# Shaping a nanobody against pyrimidine/purine nucleoside phosphorylase

The starting design is a nanobody (VHH) that sits mainly on the β-strands of its target, pyrimidine/purine nucleoside phosphorylase. Every structure and outcome here reflects a prediction model's view of the interface, not a laboratory measurement.

Target sequence: MSEFSGVTVVREANIYFNGAVASHTVLFPDGSKKTLGIMQPGEYTFSTGAAELMEILSGELDLQLAGETGWRRIGGGQSFEVPANSSFTMKVQTVSDYCCSFLS

Starting nanobody: EVQLVESGGGLVQPGGSLTLSCAASGSISDFNIMAWYRQAPGKKRELVAEIWRRGYIRYMDSVKGRFTISRDNAKNSVYLQMNSLRAEDTAVYYCAAEGGNNLSLAPSHWGQGTLVTVSS

The two are predicted to dock like this:
Amino acid sequence: MSEFSGVTVVREANIYFNGAVASHTVLFPDGSKKTLGIMQPGEYTFSTGAAELMEILSGELDLQLAGETGWRRIGGGQSFEVPANSSFTMKVQTVSDYCCSFLS
Amino acid sequence: EVQLVESGGGLVQPGGSLTLSCAASGSISDFNIMAWYRQAPGKKRELVAEIWRRGYIRYMDSVKGRFTISRDNAKNSVYLQMNSLRAEDTAVYYCAAEGGNNLSLAPSHWGQGTLVTVSS
Repeated sequence: MSEFSGVTVVREANIYFNGAVASHTVLFPDGSKKTLGIMQPGEYTFSTGAAELMEILSGELDLQLAGETGWRRIGGGQSFEVPANSSFTMKVQTVSDYCCSFLS
Repeated sequence: EVQLVESGGGLVQPGGSLTLSCAASGSISDFNIMAWYRQAPGKKRELVAEIWRRGYIRYMDSVKGRFTISRDNAKNSVYLQMNSLRAEDTAVYYCAAEGGNNLSLAPSHWGQGTLVTVSS
């Protein structure tokens, strides 16, 4: 789906890395949350509490999950999961936008 | 590593008030969201209130109008003023922090909890 309907958007942004990554929280009627965000080119390491699904809507990046030695290229229309209580690093090559969801 | 420590829990009569405090061992200004959760025996941990860095606030429906969350960045502290307490508010209350270097909306930091018991 390229759109969300019937949702509440929190107007205050979530800010990471001094604004190089930023998102807004989207609240669904069933009580679930997602974030819609944009990443500037750069390298970012994030940690997880809950497991996450990262959907890359557009752009290109290289991904490395914790414990891996190699990098995977991820482009627009692709997604990846990150385990709970873990971390991941993205080398963002072009301006990229994403939707982040929680698993379980 | 930021650590969160709750205080202010205790035994209180129905209709009473308590103020919970959460002291952080470091700066809370970089966390996008600070929150209070609670867990009653046999129940899932549930969000009670949350406050964004610049003051957007959400409450669960059952506490709206009775509880007030606030955030004091200068003191690296978060508070929960609980008024008109009811037996169903009995739970362990946890302070939580979200959105530092964590893209998820789930908290990455938790306190150990403070018990609130509402009983005659």

Numbering runs sequentially along each chain, without an antibody scheme. The binder's CDR1 loop meets target Asn14 and Ile15, while CDR2 lies across target Val10, Glu12 and Lys33. CDR3 reaches a largely hydrophobic surface that includes target Tyr16, Phe46 and Phe102. Each mutant makes one replacement in the baseline, the best binder so far.

## 1. W52N

Problem: Binder Trp52 rests against target Val10, Glu12 and Thr25 and hydrogen-bonds to Asn14. Can a small amide stand in?

Solution: The mutant ranks worse, and the model cannot place it reliably. The broad indole probably supplies packing that asparagine cannot.

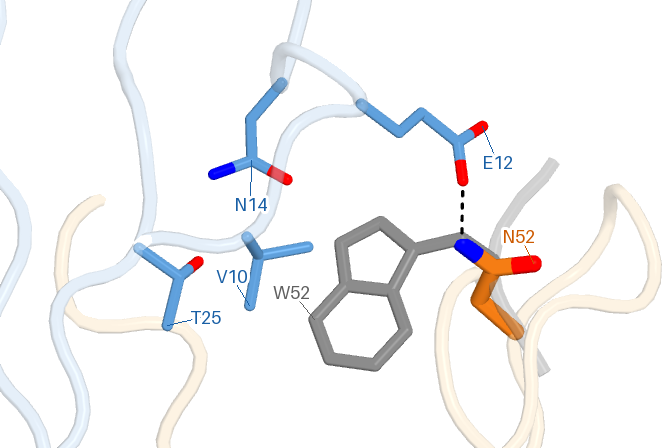
W52N, with the old side chain gray, the new one orange, and target Val10, Glu12, Asn14 and Thr25 blue. Dashes in these pictures mark polar contacts in a single prediction; the text follows the consensus of the predictions, so the two can differ.

## 2. N32R

Problem: In CDR1, Asn32 touches target Asn14 and hydrogen-bonds to the Ile15 backbone. What does a longer, charged side chain do?

Solution: The modelled interface improves, and N32R joins the baseline. Arg32 packs against and hydrogen-bonds to target Asn14, perhaps helped by its reach. Other contacts shift: binder Asn101 gains packing with target Phe46, while binder Glu50 loses its salt bridge to target Lys33.

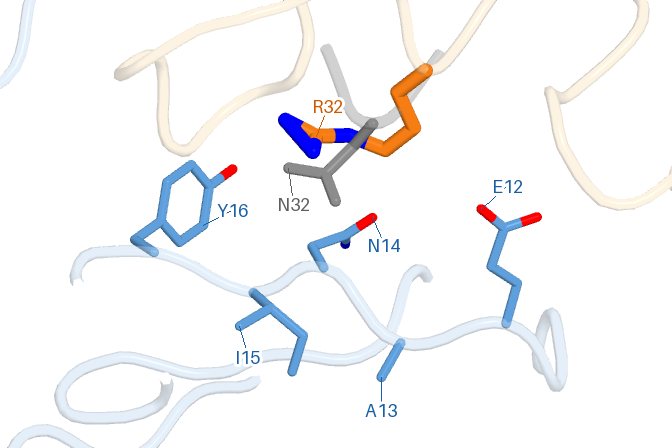
N32R beside target residues Glu12 through Tyr16.

## 3. R54Y

Problem: Binder Arg54 lies against target Glu12 and hydrogen-bonds to it through its own backbone. Would an aromatic ring suit this CDR2 site?

Solution: Tyrosine is inferior by the score. It still touches target Glu12, but the hydrogen bond goes, as does binder Trp52's packing there. Arginine's charge may complement the glutamate.

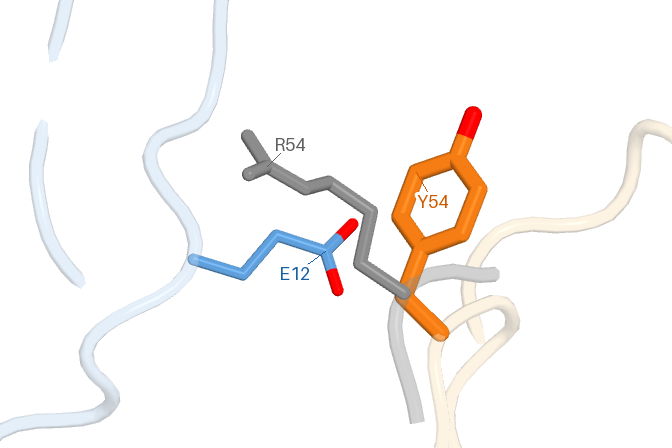
R54Y next to target Glu12.

## 4. R58L

Problem: Arg58 of CDR2 contacts target Leu27, hydrogen-bonds to the Gly31 backbone and sits near Lys33. How does leucine compare?

Solution: It ranks better and is carried forward. Leu58 only grazes target Leu27, but binder Glu50 regains its salt bridge with target Lys33. Relief of repulsion between positive charges is the likely benefit.

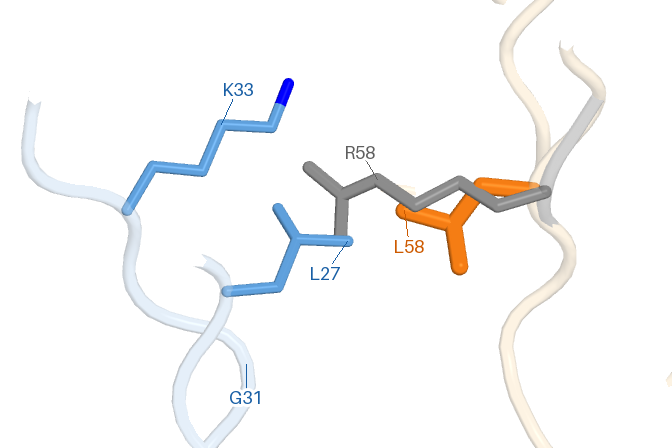
R58L with target Leu27, Gly31 and Lys33.

## 5. W52Y

Problem: Binder Trp52 covers target Val10, Glu12 and Thr25. Will another aromatic serve?

Solution: The modelled interface deteriorates. Of those partners, tyrosine keeps only Val10, suggesting that the size of the ring system matters.

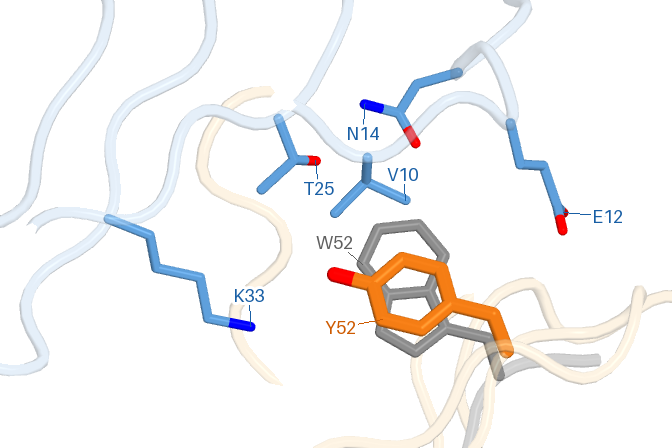
W52Y among target Val10, Glu12, Asn14, Thr25 and Lys33.

## 6. R32L

Problem: Binder Arg32 now packs against and hydrogen-bonds to target Asn14 and Tyr16. What happens with a nonpolar side chain?

Solution: The mutant ranks far worse. Leu32 makes no lasting contact with the target, plausibly because it is shorter and has no polar tip.

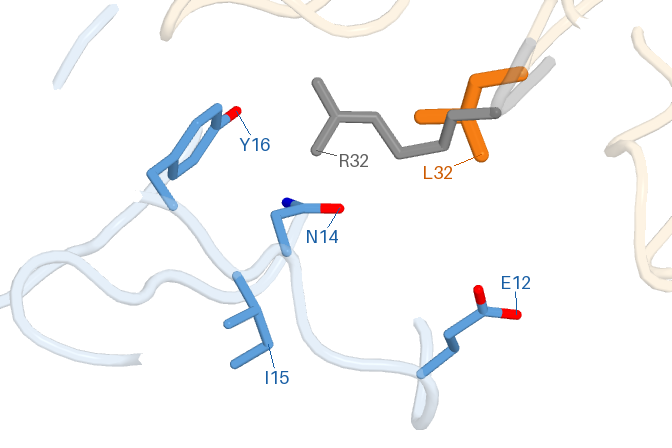
R32L near target Glu12, Asn14, Ile15 and Tyr16.

## 7. E98V

Problem: Glu98 in CDR3 has no persistent partner on the target. Does replacing it with valine matter?

Solution: The replacement is predicted to stabilize the complex and enters the baseline. Val98 has no steady partner either, while binder Arg32 trades its hydrogen bonds with target Asn14 and Tyr16 for one to the Ile15 backbone. The contacts do not explain the gain, though an effect on loop shape is possible.

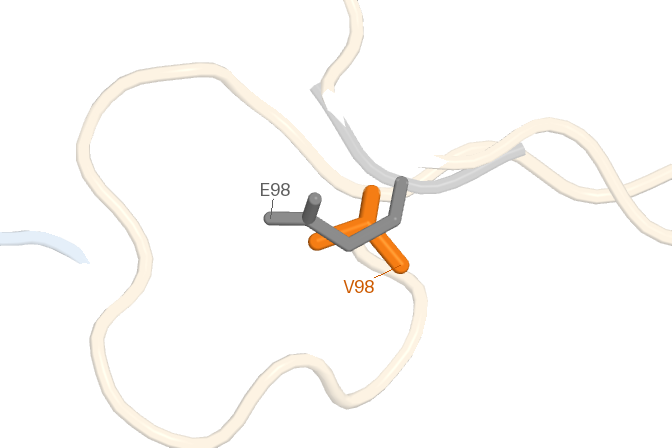
E98V, with no target residue near enough to draw.

## 8. R54N

Problem: Binder Arg54 retains its packing and backbone hydrogen bond with target Glu12. Is a neutral amide a good exchange?

Solution: Asparagine ranks worse. Like tyrosine, it touches target Glu12 but loses the bond, and binder Trp52 stops packing there. The missing positive charge is again a plausible cause.

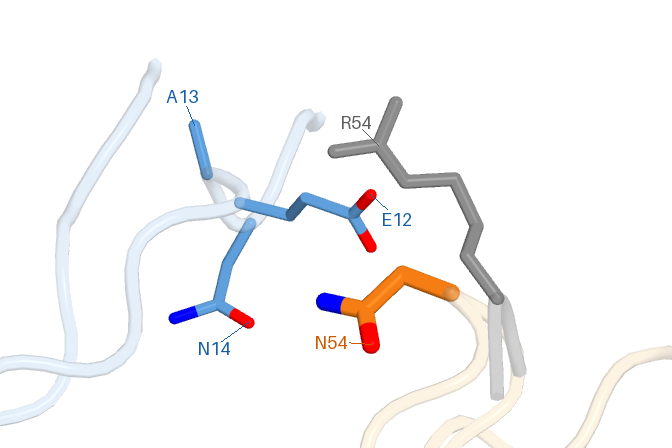
R54N alongside target Glu12, Ala13 and Asn14.

## 9. L105P

Problem: Leu105 of CDR3 nestles against target Asn14, Thr25 and Thr35. How does a rigid proline fare?

Solution: The modelled interface deteriorates sharply. Pro105 meets target Lys33 and Phe102 instead, and binder Leu103 loses its backbone hydrogen bond to target Thr35. Proline probably lacks the reach and may also bend the loop.

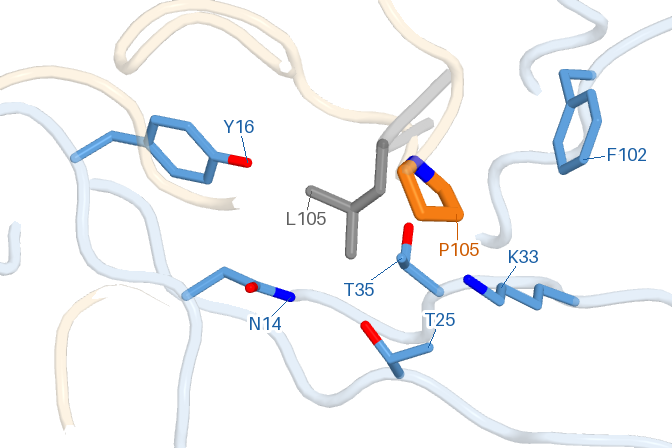
L105P amid target Asn14, Thr25, Lys33, Thr35 and Phe102.

## 10. R53K

Problem: Arg53 in CDR2 just brushes target Glu12. What does lysine change?

Solution: The ranking is about level, so the baseline keeps arginine. Lysine offers the same charge and the same glancing contact, which probably explains the tie.

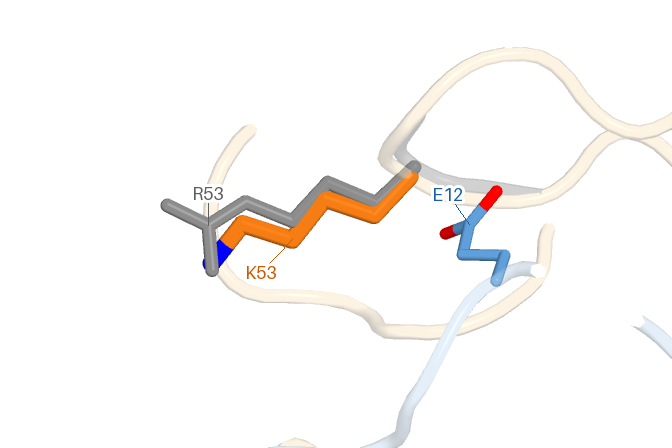
R53K near target Glu12.

## 11. A106G

Problem: Ala106 in CDR3 sits against target Ala50 and Phe102. What follows from removing its methyl group?

Solution: This is predicted to destabilize the complex greatly, and no dependable binding arrangement emerges. Glycine likely both removes packing and loosens the loop.

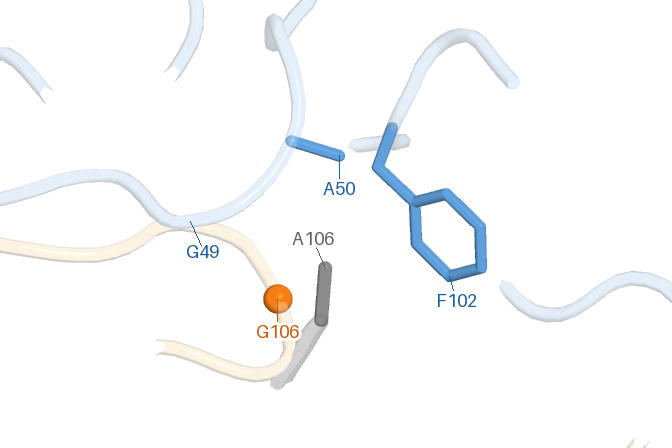
A106G laid onto the baseline pose, with target Gly49, Ala50 and Phe102.

## 12. L103P

Problem: Binder Leu103 packs among target Tyr16, Phe46, Met54, Tyr98 and Cys100, and its backbone hydrogen-bonds to Thr35. Can proline take its place?

Solution: The mutant is far inferior by the score, and its placement is uncertain. Proline probably underfills this hydrophobic pocket while constraining the backbone.

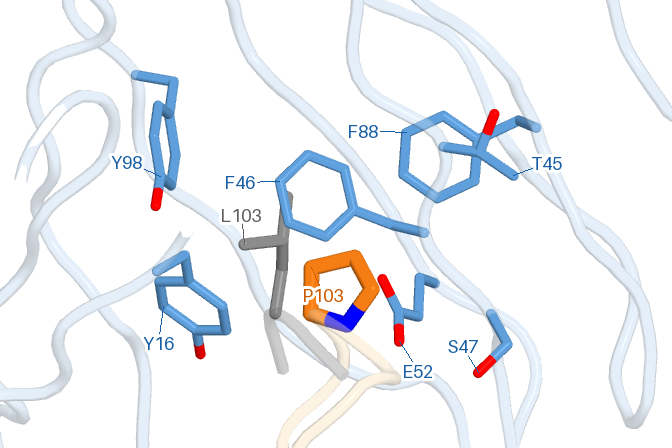
L103P overlaid on the baseline pose, near target Tyr16, Phe46, Phe88 and Tyr98.

## 13. L103Y

Problem: The target pocket around binder Leu103 includes the rings of Tyr16, Phe46 and Tyr98. Does it welcome another ring?

Solution: Tyrosine ranks far worse, leaving the model unsure where the binder sits. It may be too bulky or too polar, so the pocket appears selective for shape.

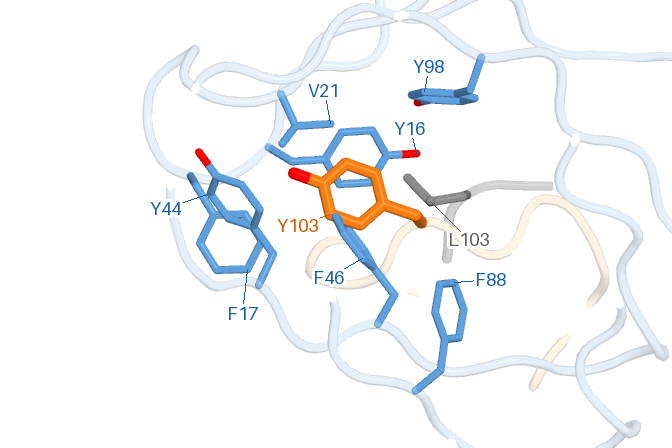
L103Y placed on the baseline pose, among target Tyr16, Phe17, Phe46, Phe88 and Tyr98.

## 14. R32Y

Problem: Binder Arg32 leans on target Tyr16 and hydrogen-bonds to the Ile15 backbone. How does tyrosine, which can also pack and bond, perform?

Solution: The modelled interface deteriorates greatly. Yet Tyr32 keeps both interactions and adds packing with target Asn14, so the contacts do not account for the result. Arginine's charge or flexibility may matter.

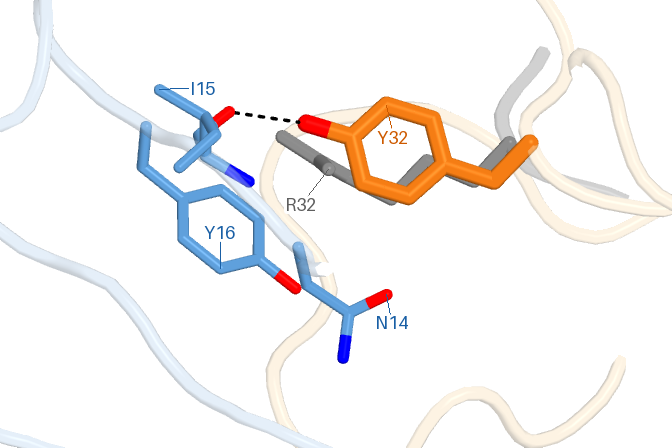
R32Y beside target Asn14, Ile15 and Tyr16.

## 15. R54D

Problem: Binder Arg54 still contacts target Glu12 through packing and a backbone hydrogen bond. What does reversing its charge do?

Solution: Aspartate is predicted to destabilize the complex severely, and the binder cannot be positioned with confidence. Repulsion from target Glu12 would fit the series, since neutral replacements cost less than this negative one.

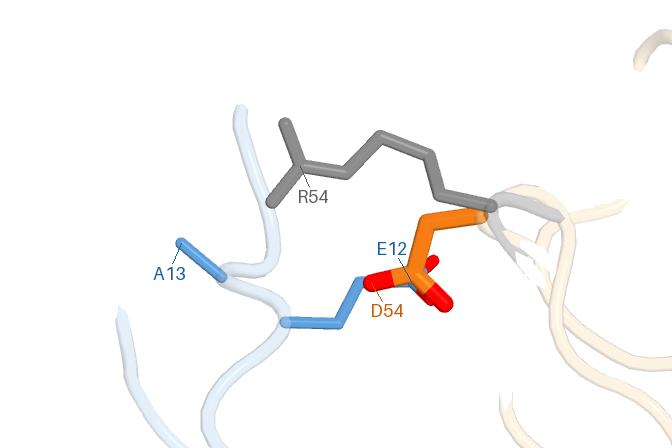
R54D superimposed on the baseline pose, with target Glu12 and Ala13.

## 16. L105S

Problem: Binder Leu105 touches the polar target residues Asn14, Thr25 and Thr35. Would serine match them?

Solution: The mutant ranks far worse. Ser105 makes a backbone hydrogen bond to target Lys33 but gives up leucine's packing, and binder Trp52 loses its packing with target Thr25. As with proline, a shorter side chain seems unable to fill the space.

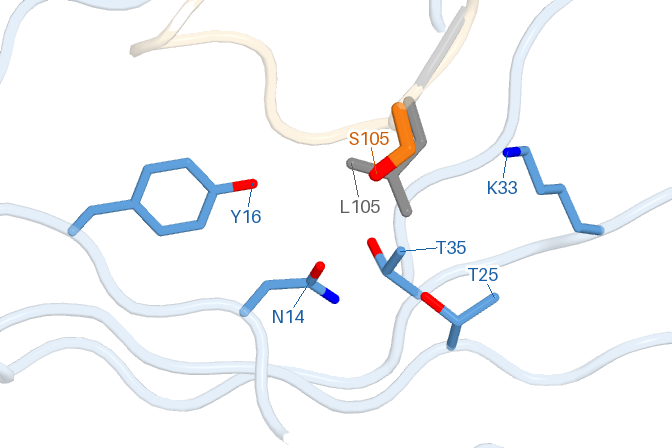
L105S with target Asn14, Tyr16, Thr25, Lys33 and Thr35.

## What this target wants

The best design carries N32R/R58L/E98V. It ranks far better than the start, and its interface is predicted with confidence.

Final nanobody: EVQLVESGGGLVQPGGSLTLSCAASGSISDFRIMAWYRQAPGKKRELVAEIWRRGYILYMDSVKGRFTISRDNAKNSVYLQMNSLRAEDTAVYYCAAVGGNNLSLAPSHWGQGTLVTVSS

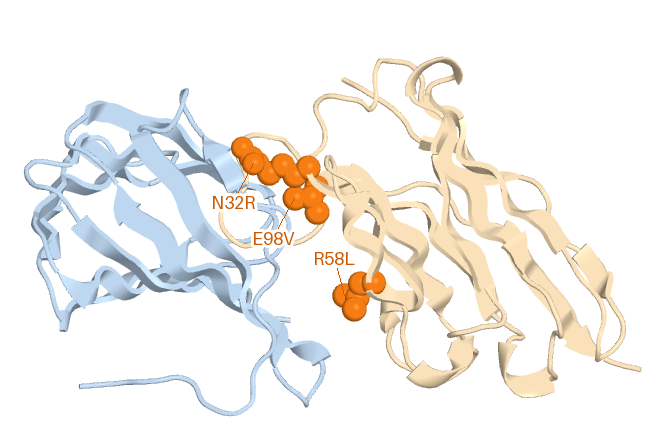
The final complex, with the target pale blue, the binder pale orange and the side chains of N32R/R58L/E98V as orange spheres.

In CDR3, the predictions favor closely fitted nonpolar side chains: Leu103 in the pocket around target Tyr16 and Phe46, Leu105 against target Thr25 and Thr35, and Ala106 against target Phe102. Hydrogen bonds from binder Asn101, Asn102 and Ser104 accompany them, although those positions are untested. Valine is preferred to glutamate at binder position 98, despite making no steady contact.

In CDR2, they favor a broad tryptophan at 52, a positive arginine at 54 beside target Glu12, and an uncharged leucine at 58, near the salt bridge between binder Glu50 and target Lys33. Binder position 53 accepts arginine or lysine. In CDR1, arginine is the best residue tried at 32.

The changes to avoid, by these predictions, are shrinking the packing side chains, putting proline at binder position 103 or 105 or tyrosine at 103, exchanging binder Arg32 for leucine or tyrosine, and placing like charges beside target Glu12 or Lys33.